Designing a minibinder for a bacterial transcriptional accessory protein

This site on a bacterial transcriptional accessory protein poses a mixed chemical problem. Exposed phenylalanines and a leucine lie among aspartates, asparagines, histidines and arginines, so a binder must cover greasy surface while offering partners to the polar groups it takes out of water.

Target sequence: MAFPLDPRDKIETFEFDPRVKTPEDLVTGMELPGIVTNITNFGAFVDIGVHQDGLVHISQLAYRFVKDPNEVVKLHQHVRVKVLEVDRRRHRISLTMKF

Starting binder, 79 residues: QEIIKFTISELKKMSPSELEDLLIDIYNKVNIARYQNKKVPIIIELSYDGQSKVFEVEEPGSELRELINFIFAIIKLLQ

Structure prediction before any mutation:
């Protein structure tokens, strides 16, 4: 057991959802915790613990117009996402933060 | 070793959705290979005006982000 830090310090922890381990486990509409792994001008890639990142397209980041994804998310940020679509033939996982 | 070659002229002819599709496919290829513990980098060569810039991508992190940002910056300048 690791020695605890000062108990007055809050330590943010992250865990992937144990229901899913591979893309085959994903179902449209699942809400999952994720970690932002890459930010591009067309969206943010998010690790959801299935050995393949999903994409939150820039149009799916917020309920407003977003011209720069860095206005909404940052690299390594913990986020919650919902599965929009899984295309197994093209190896694509489409995610949204609008829910 | 996989080598993927593009000219800037070819990228410029793509619609925004076609370009996004291409970049998503490249990202996912690198990302999935990384999870499979493959150590063979994907070589991406971009050609413009008789010159080439080469990206060796083993991880989807900074190397691929650099490539994506470079492509979008060039396309934006040429609009």
């Amino acid at each position: 057991m690791a020695f605890p830090l000062d108990p007055r310090d809050k330590i943010e922890t992250f865990e992937f959802d144990p229901r899913v381990k591979t893309p085959e486990d994903l179902v449209t509409g699942m809400e999952l915790p994720g970690i932002v792994t890459n930010i591009t001008n067309f969206g943010a890639f998010v690790d959801i613990g299935v050995h393949q990142d999903g994409l939150v397209h820039i149009s799916q980041l917020a309920y407003r117009f977003v011209k720069d994804p860095n206005e909404v998310v940052k690299l390594h940020q913990h986020v919650r996402v919902k599965v929009l679509e899984v295309d197994r033939r093209r190896h694509r996982i489409s995610l949204t933060m609008k829910f | 070793q996989e080598i993927i070659k593009f000219t800037i002229s070819e990228l410029k002819k793509m619609s925004p959705s076609e370009l996004e599709d291409l970049l998503i496919d490249i990202y996912n290829k690198v990302n999935i290979a990384r999870y499979q513990n493959k150590k063979v980098p994907i070589i991406i060569e971009l050609s413009y005006d008789g010159q080439s810039k080469v990206f060796e991508v083993e991880e989807p992190g900074s190397e691929l982000r650099e490539l994506i940002n470079f492509i979008f910056a060039i396309i934006k300048l040429l609009q």

All structures and outcomes here are computed predictions, not measurements. The binder meets the target's strands and loops mainly through helices 2 and 3. Each variant is made from the baseline, the best design so far, and its substitutions carry forward only if it improves on that design.

1. Y35→L + R65→N. In helix 2, Y35 hydrogen-bonds to target D47 and rests against H51 and Q52; in helix 3, R65 touches target N38. Put simply, the pair is predicted to make the binder stick less tightly. L35 keeps only target H51, while N65 hydrogen-bonds to target N38. Losing the tyrosine's reach and hydroxyl is a plausible cost.

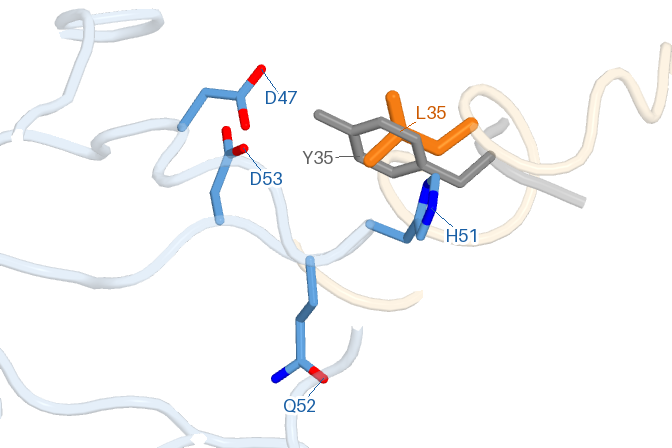
Y35→L near target D47, H51 and Q52, with the old side chain gray, the new one orange and target residues blue. Throughout, dashed lines are the polar contacts of just the one model drawn; some don't hold up in repeat predictions, and the text doesn't count them.

2. I24→E + N28→D. Both lie in helix 2, where I24 nestles among target F42, L55 and R92, and N28 hydrogen-bonds to the backbone of target H91. If the binder takes on both, its modelled engagement is severely impaired. No reliable bound arrangement emerges. Burying a charge against hydrophobic side chains is probably costly, and aspartate also lacks asparagine's hydrogen-bond donor.

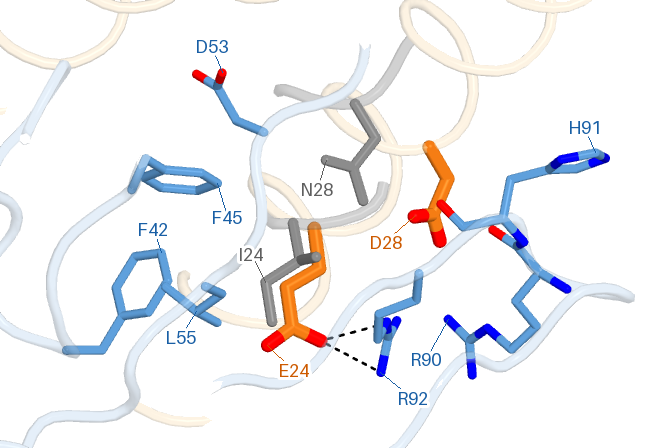
I24→E + N28→D near target F42, L55, H91 and R92.

3. I24→V + Y35→D. I24 covers the target's F42 and L55 patch, and Y35 reaches target D47. Basically, the pair pushes predicted binding downward. V24 trades target L55 for F45, and D35 hydrogen-bonds to target H51 instead of D47. Both replacements may be too short for the original partners.

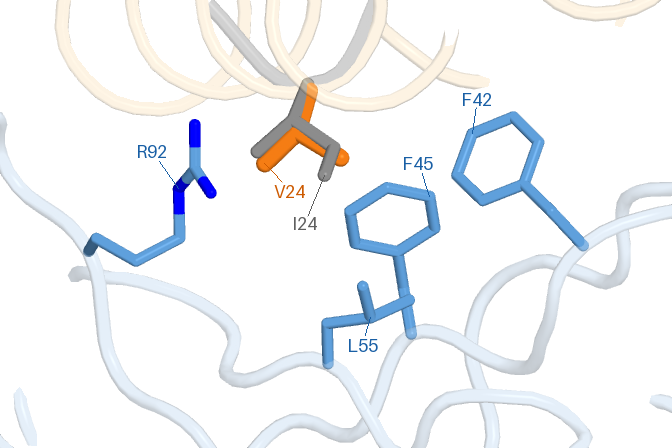
I24→V among target F42, F45, L55 and R92.

4. N31→S + F72→Y. N31 in helix 2 hydrogen-bonds to the backbone and side chain of target D53; F72 in helix 3 lies against target N41 and F42. The predicted interface is about as good as the baseline's, so neither substitution is kept. S31 only grazes target D53, and Y72 contacts target N41. Both changes may be harmless, or a loss may cancel a gain.

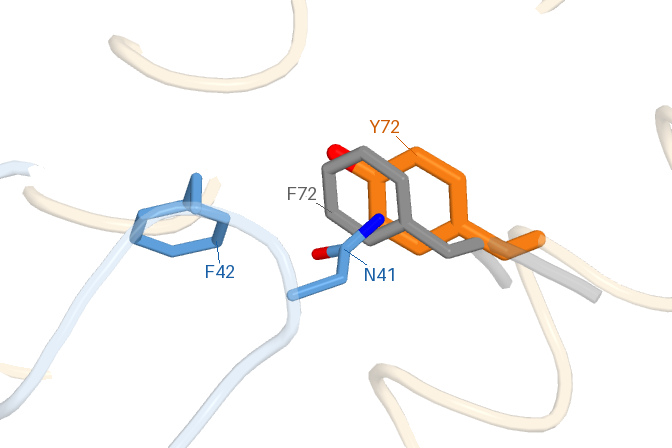
F72→Y beside target N41 and F42.

5. D21→H + Y35→F. D21 in helix 2 forms a salt bridge with target R92, and Y35 bonds to target D47. Put simply, this binder is expected to hold less tightly. H21 hydrogen-bonds to target R92 without the salt bridge, and F35 touches only target H51. The missing charge, the missing hydroxyl or both could be responsible.

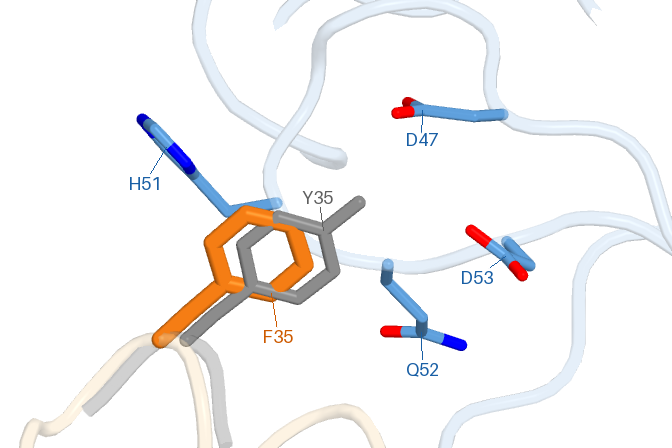
Y35→F near target D47, H51 and Q52.

6. I24→V + Y27→L. I24 sits on the hydrophobic patch; one helical turn along, Y27 hydrogen-bonds to target T37 and D53 and leans on N38 and F45. With these substitutions, predicted engagement is greatly impaired, and the binder cannot be placed with confidence. V24 also appeared in the milder variant 3, which suggests that losing the ring and hydroxyl at 27 is especially costly.

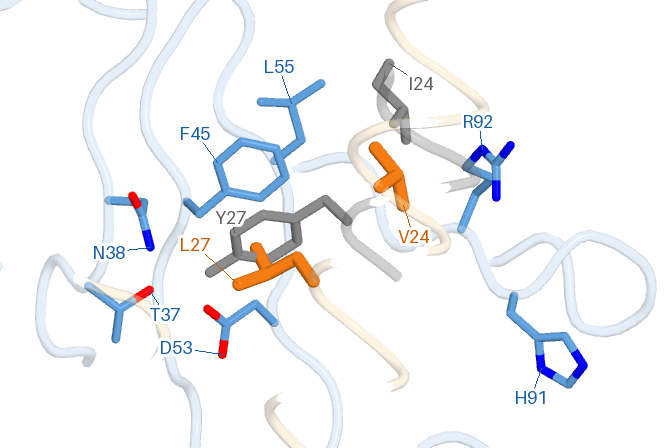
I24→V + Y27→L near target T37, F45, D53 and L55.

7. Y27→R + R65→Q. Y27 spans target T37, F45 and D53, while R65 touches target N38. The pair pushes computed binding downward. R27 keeps the tyrosine's neighbours and forms a salt bridge with target D53, and Q65 hydrogen-bonds to target N38 and I39. However, binder E20 loses its bond to target H57, hinting that helix 2 shifts to accommodate the changes.

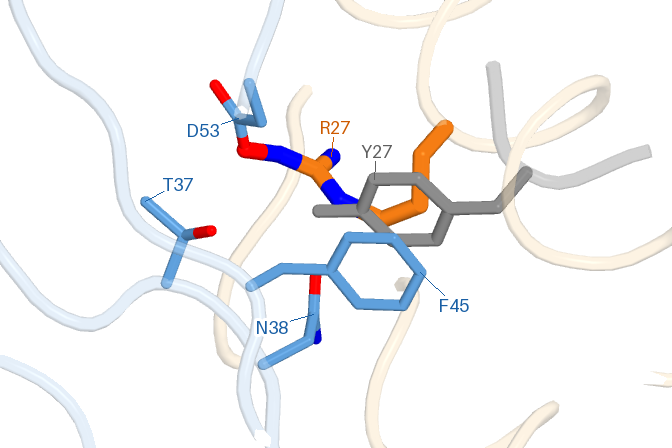
Y27→R among target T37, N38, F45 and D53.

8. Y27→K + R65→V. Again the ring on target F45 and the arginine beside target N38 are replaced. The predicted interface is far worse than the baseline's. K27 pairs with target D53 and V65 touches target N38, but binder I24 loses target F42 and L55, and binder E20 its bond to target H57. A salt bridge apparently cannot stand in for the way tyrosine seats the helix.

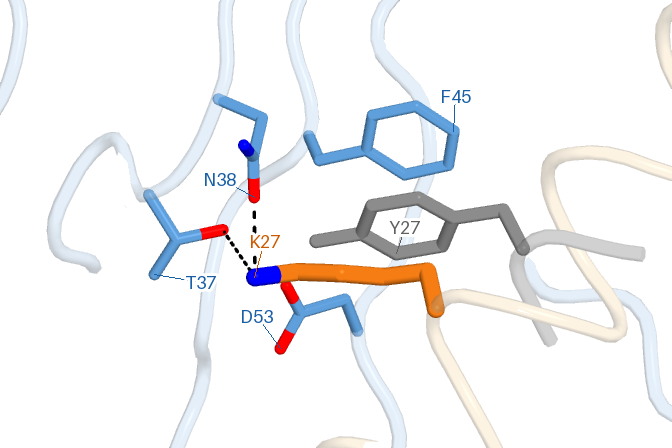
Y27→K among target T37, N38, F45 and D53.

9. S62→R + F72→Y. In helix 3, S62 has no lasting target contact, and F72 meets target N41 and F42. Put simply, the pair is predicted to make the binder stick more tightly, and it becomes the baseline. R62 finds no steady partner, and Y72 touches target N41, so the contacts do not explain the gain. Tyrosine may suit this polar edge, but neither substitution is isolated.

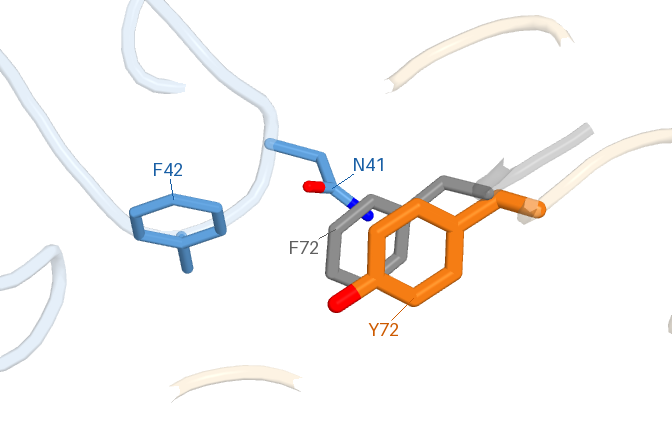
F72→Y beside target N41 and F42.

10. D25→L + N28→G. In helix 2, D25 forms salt bridges with target R90 and R92, and N28 bonds to the target backbone between them. If the binder takes on both, its modelled engagement is impaired. L25 merely rests on target R90, G28 hardly reaches target H91, and binder D21 and Y27 lose bonds to target R92 and T37, respectively. The hold on the arginine-rich segment probably loosens.

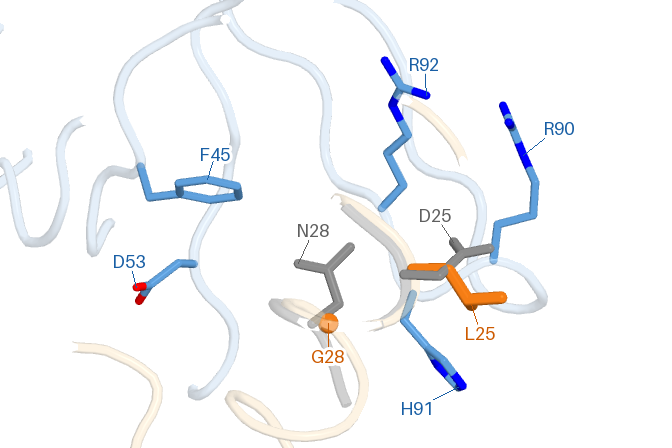
D25→L + N28→G near target R90, H91 and R92.

11. I32→L + Y72→F. I32 in helix 2 touches target Q52 and H91, and Y72 touches target N41. Basically, predicted binding moves downward. L32 loses target Q52, while F72 still meets target N41. Isoleucine's branching may fit better, and the result is also consistent with a preference for tyrosine at 72.

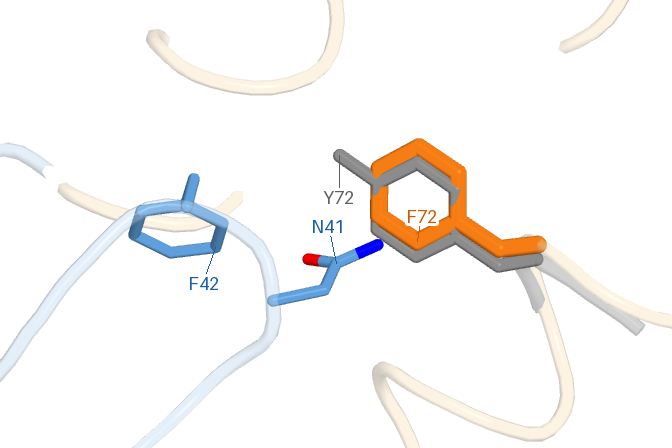
Y72→F beside target N41 and F42.

12. I24→M + Y72→M. I24 contacts target F42, L55 and R92, and Y72 lies against target N41. The computed interface is worse than the baseline's. M24 loses target F42, and M72 only brushes target N41. Shape seems to matter as well as hydrophobicity, and flexible methionine may fill these spaces poorly.

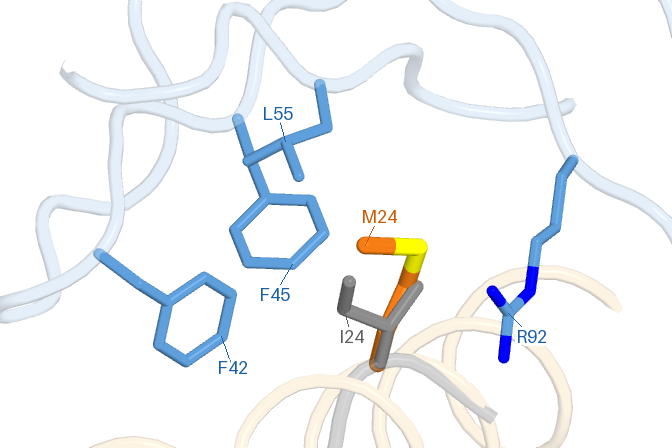
I24→M among target F42, F45, L55 and R92.

13. I24→D + N28→Y. I24 covers the hydrophobic patch, and N28 bonds to target H91. Put simply, this binder is predicted to stick far less tightly. Its placement is too uncertain to read contacts from. As in variant 2, a carboxylate facing greasy surface is a likely cause, and tyrosine may crowd position 28.

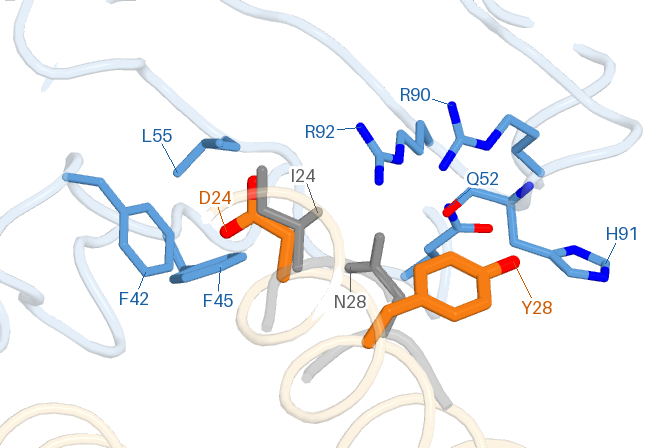
I24→D + N28→Y, laid onto the earlier design's pose, near target F42, L55, H91 and R92.

14. D21→E + N31→Y. D21 pairs with target R92, and N31 bonds to target D53. With both substitutions, engagement is expected to be badly impaired. E21 forms salt bridges with target R90 and R92, but Y31 lies across target H51, Q52 and D53 without hydrogen bonds. Binder I32 and Y35 lose target Q52, and Y35 also loses target D47, suggesting that the bulky ring displaces its neighbours.

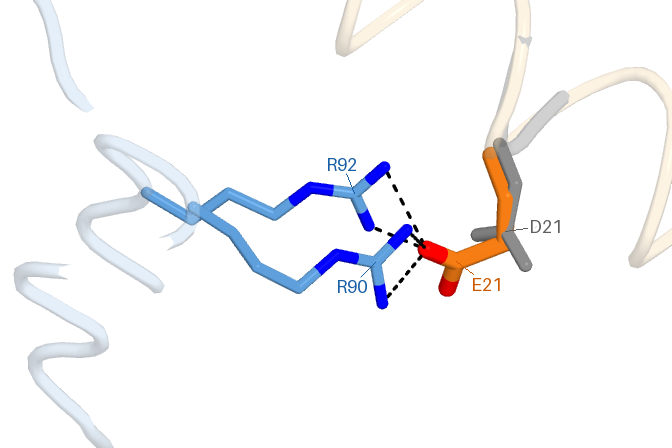
D21→E beside target R90 and R92.

15. N28→T + N31→K. These asparagines bond to the target backbone at H91 and D53, respectively. The pair pushes predicted binding sharply downward. T28 scarcely meets target H91, and K31 forms a salt bridge with target D53. That bridge and added contacts from binder I24 and R65 apparently cannot repay the lost backbone hydrogen bonds.

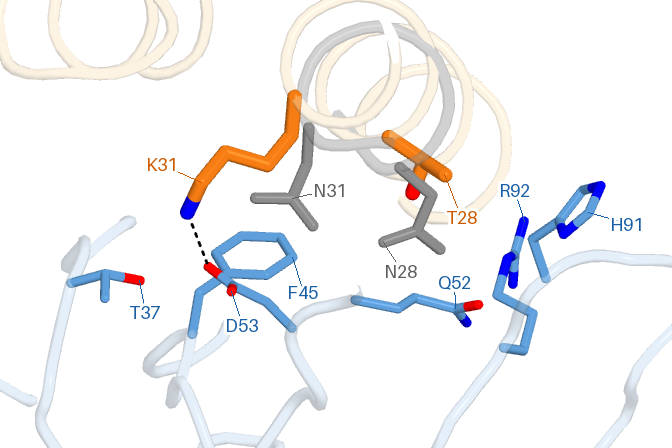
N28→T + N31→K near target Q52, D53 and H91.

16. D21→E + N31→P. D21 engages target R92, and N31 holds target D53. The modelled interface is much worse than the baseline's, with no dependable bound structure. Proline is the likelier cause, since it removes the side-chain amide and tends to break helices, although E21 is never tested alone.

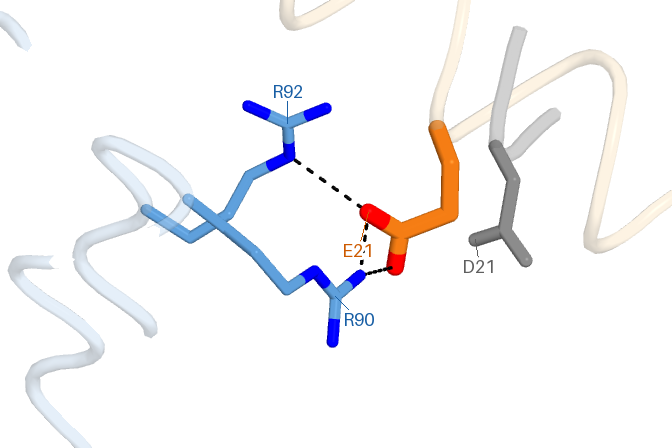
D21→E beside target R90 and R92.

17. K12→S + P16→Q. Neither K12 in helix 1 nor P16 in helix 2 touches the target consistently. Put simply, the pair is predicted to tighten binding, and it joins the baseline. The new residues also lack steady contacts, yet binder R65 now lies against target N38 and I39, and binder N69 against target T40. An indirect adjustment of the helices is possible, but the cause is unclear.

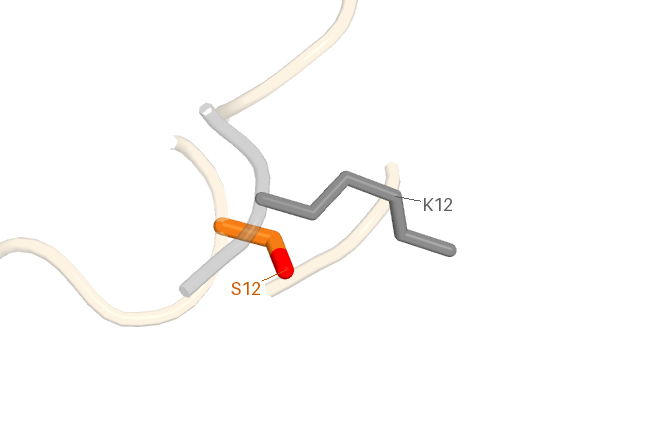
K12→S, with no target residue close enough to be drawn.

18. R65→N + I71→T. R65 now hydrogen-bonds to target N38 and lies along N38 and I39; I71, also in helix 3, has no steady target partner. If the binder takes on both, its predicted engagement is impaired. N65 keeps only the hydrogen bond, and binder N69 loses target T40 and N41. A shorter side chain at 65 or poorer internal packing at 71 may unseat helix 3.

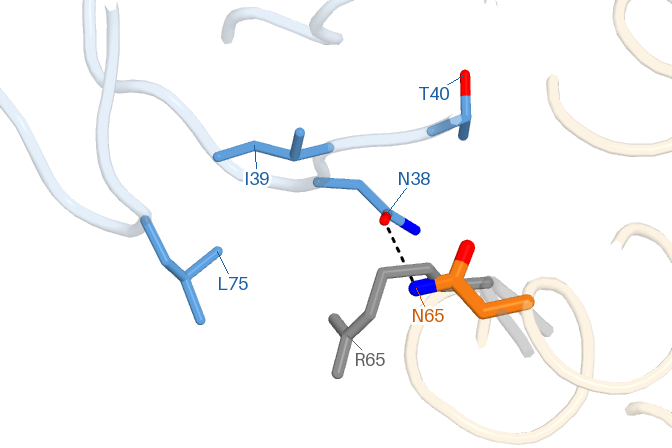
R65→N near target N38, I39 and T40.

The best design is variant 17, which carries K12→S + P16→Q + S62→R + F72→Y. Its interface is confidently modelled and is predicted to be far better than the starting one.

Final sequence: QEIIKFTISELSKMSQSELEDLLIDIYNKVNIARYQNKKVPIIIELSYDGQSKVFEVEEPGRELRELINFIYAIIKLLQ

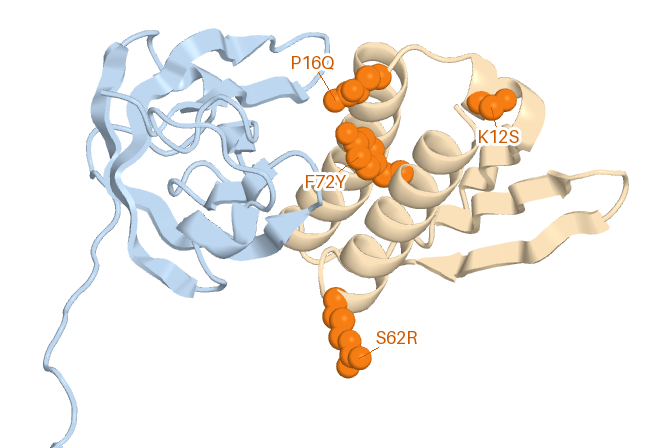
The final complex, with the target pale blue, the binder pale orange and side chains that differ from the start as orange spheres.

Because substitutions come in pairs, preferences at single positions remain inferences. On binder helix 2, the predictions favor isoleucine at 24 against target F42 and L55, and tyrosine at 27 across target F45 and D53. Around this core they favor aspartates at 21 and 25 for the target's arginines, asparagines at 28 and 31 for its backbone, isoleucine at 32, and tyrosine at 35 for target D47. Serine at 31 appears tolerable, at least alongside Y72. On helix 3, they favor R65, I68, N69 and Y72 along the target stretch from N38 to F42, and positions outside the interface are worth varying too.

The predictions disfavor acids at 24, nonaromatic replacements at 27, bulky residues or proline at 31, and loss of the hydrogen bonds made by N28 and Y35. Even where a variant adds a salt bridge, they prefer the close fit and hydrogen bonds that it gives up.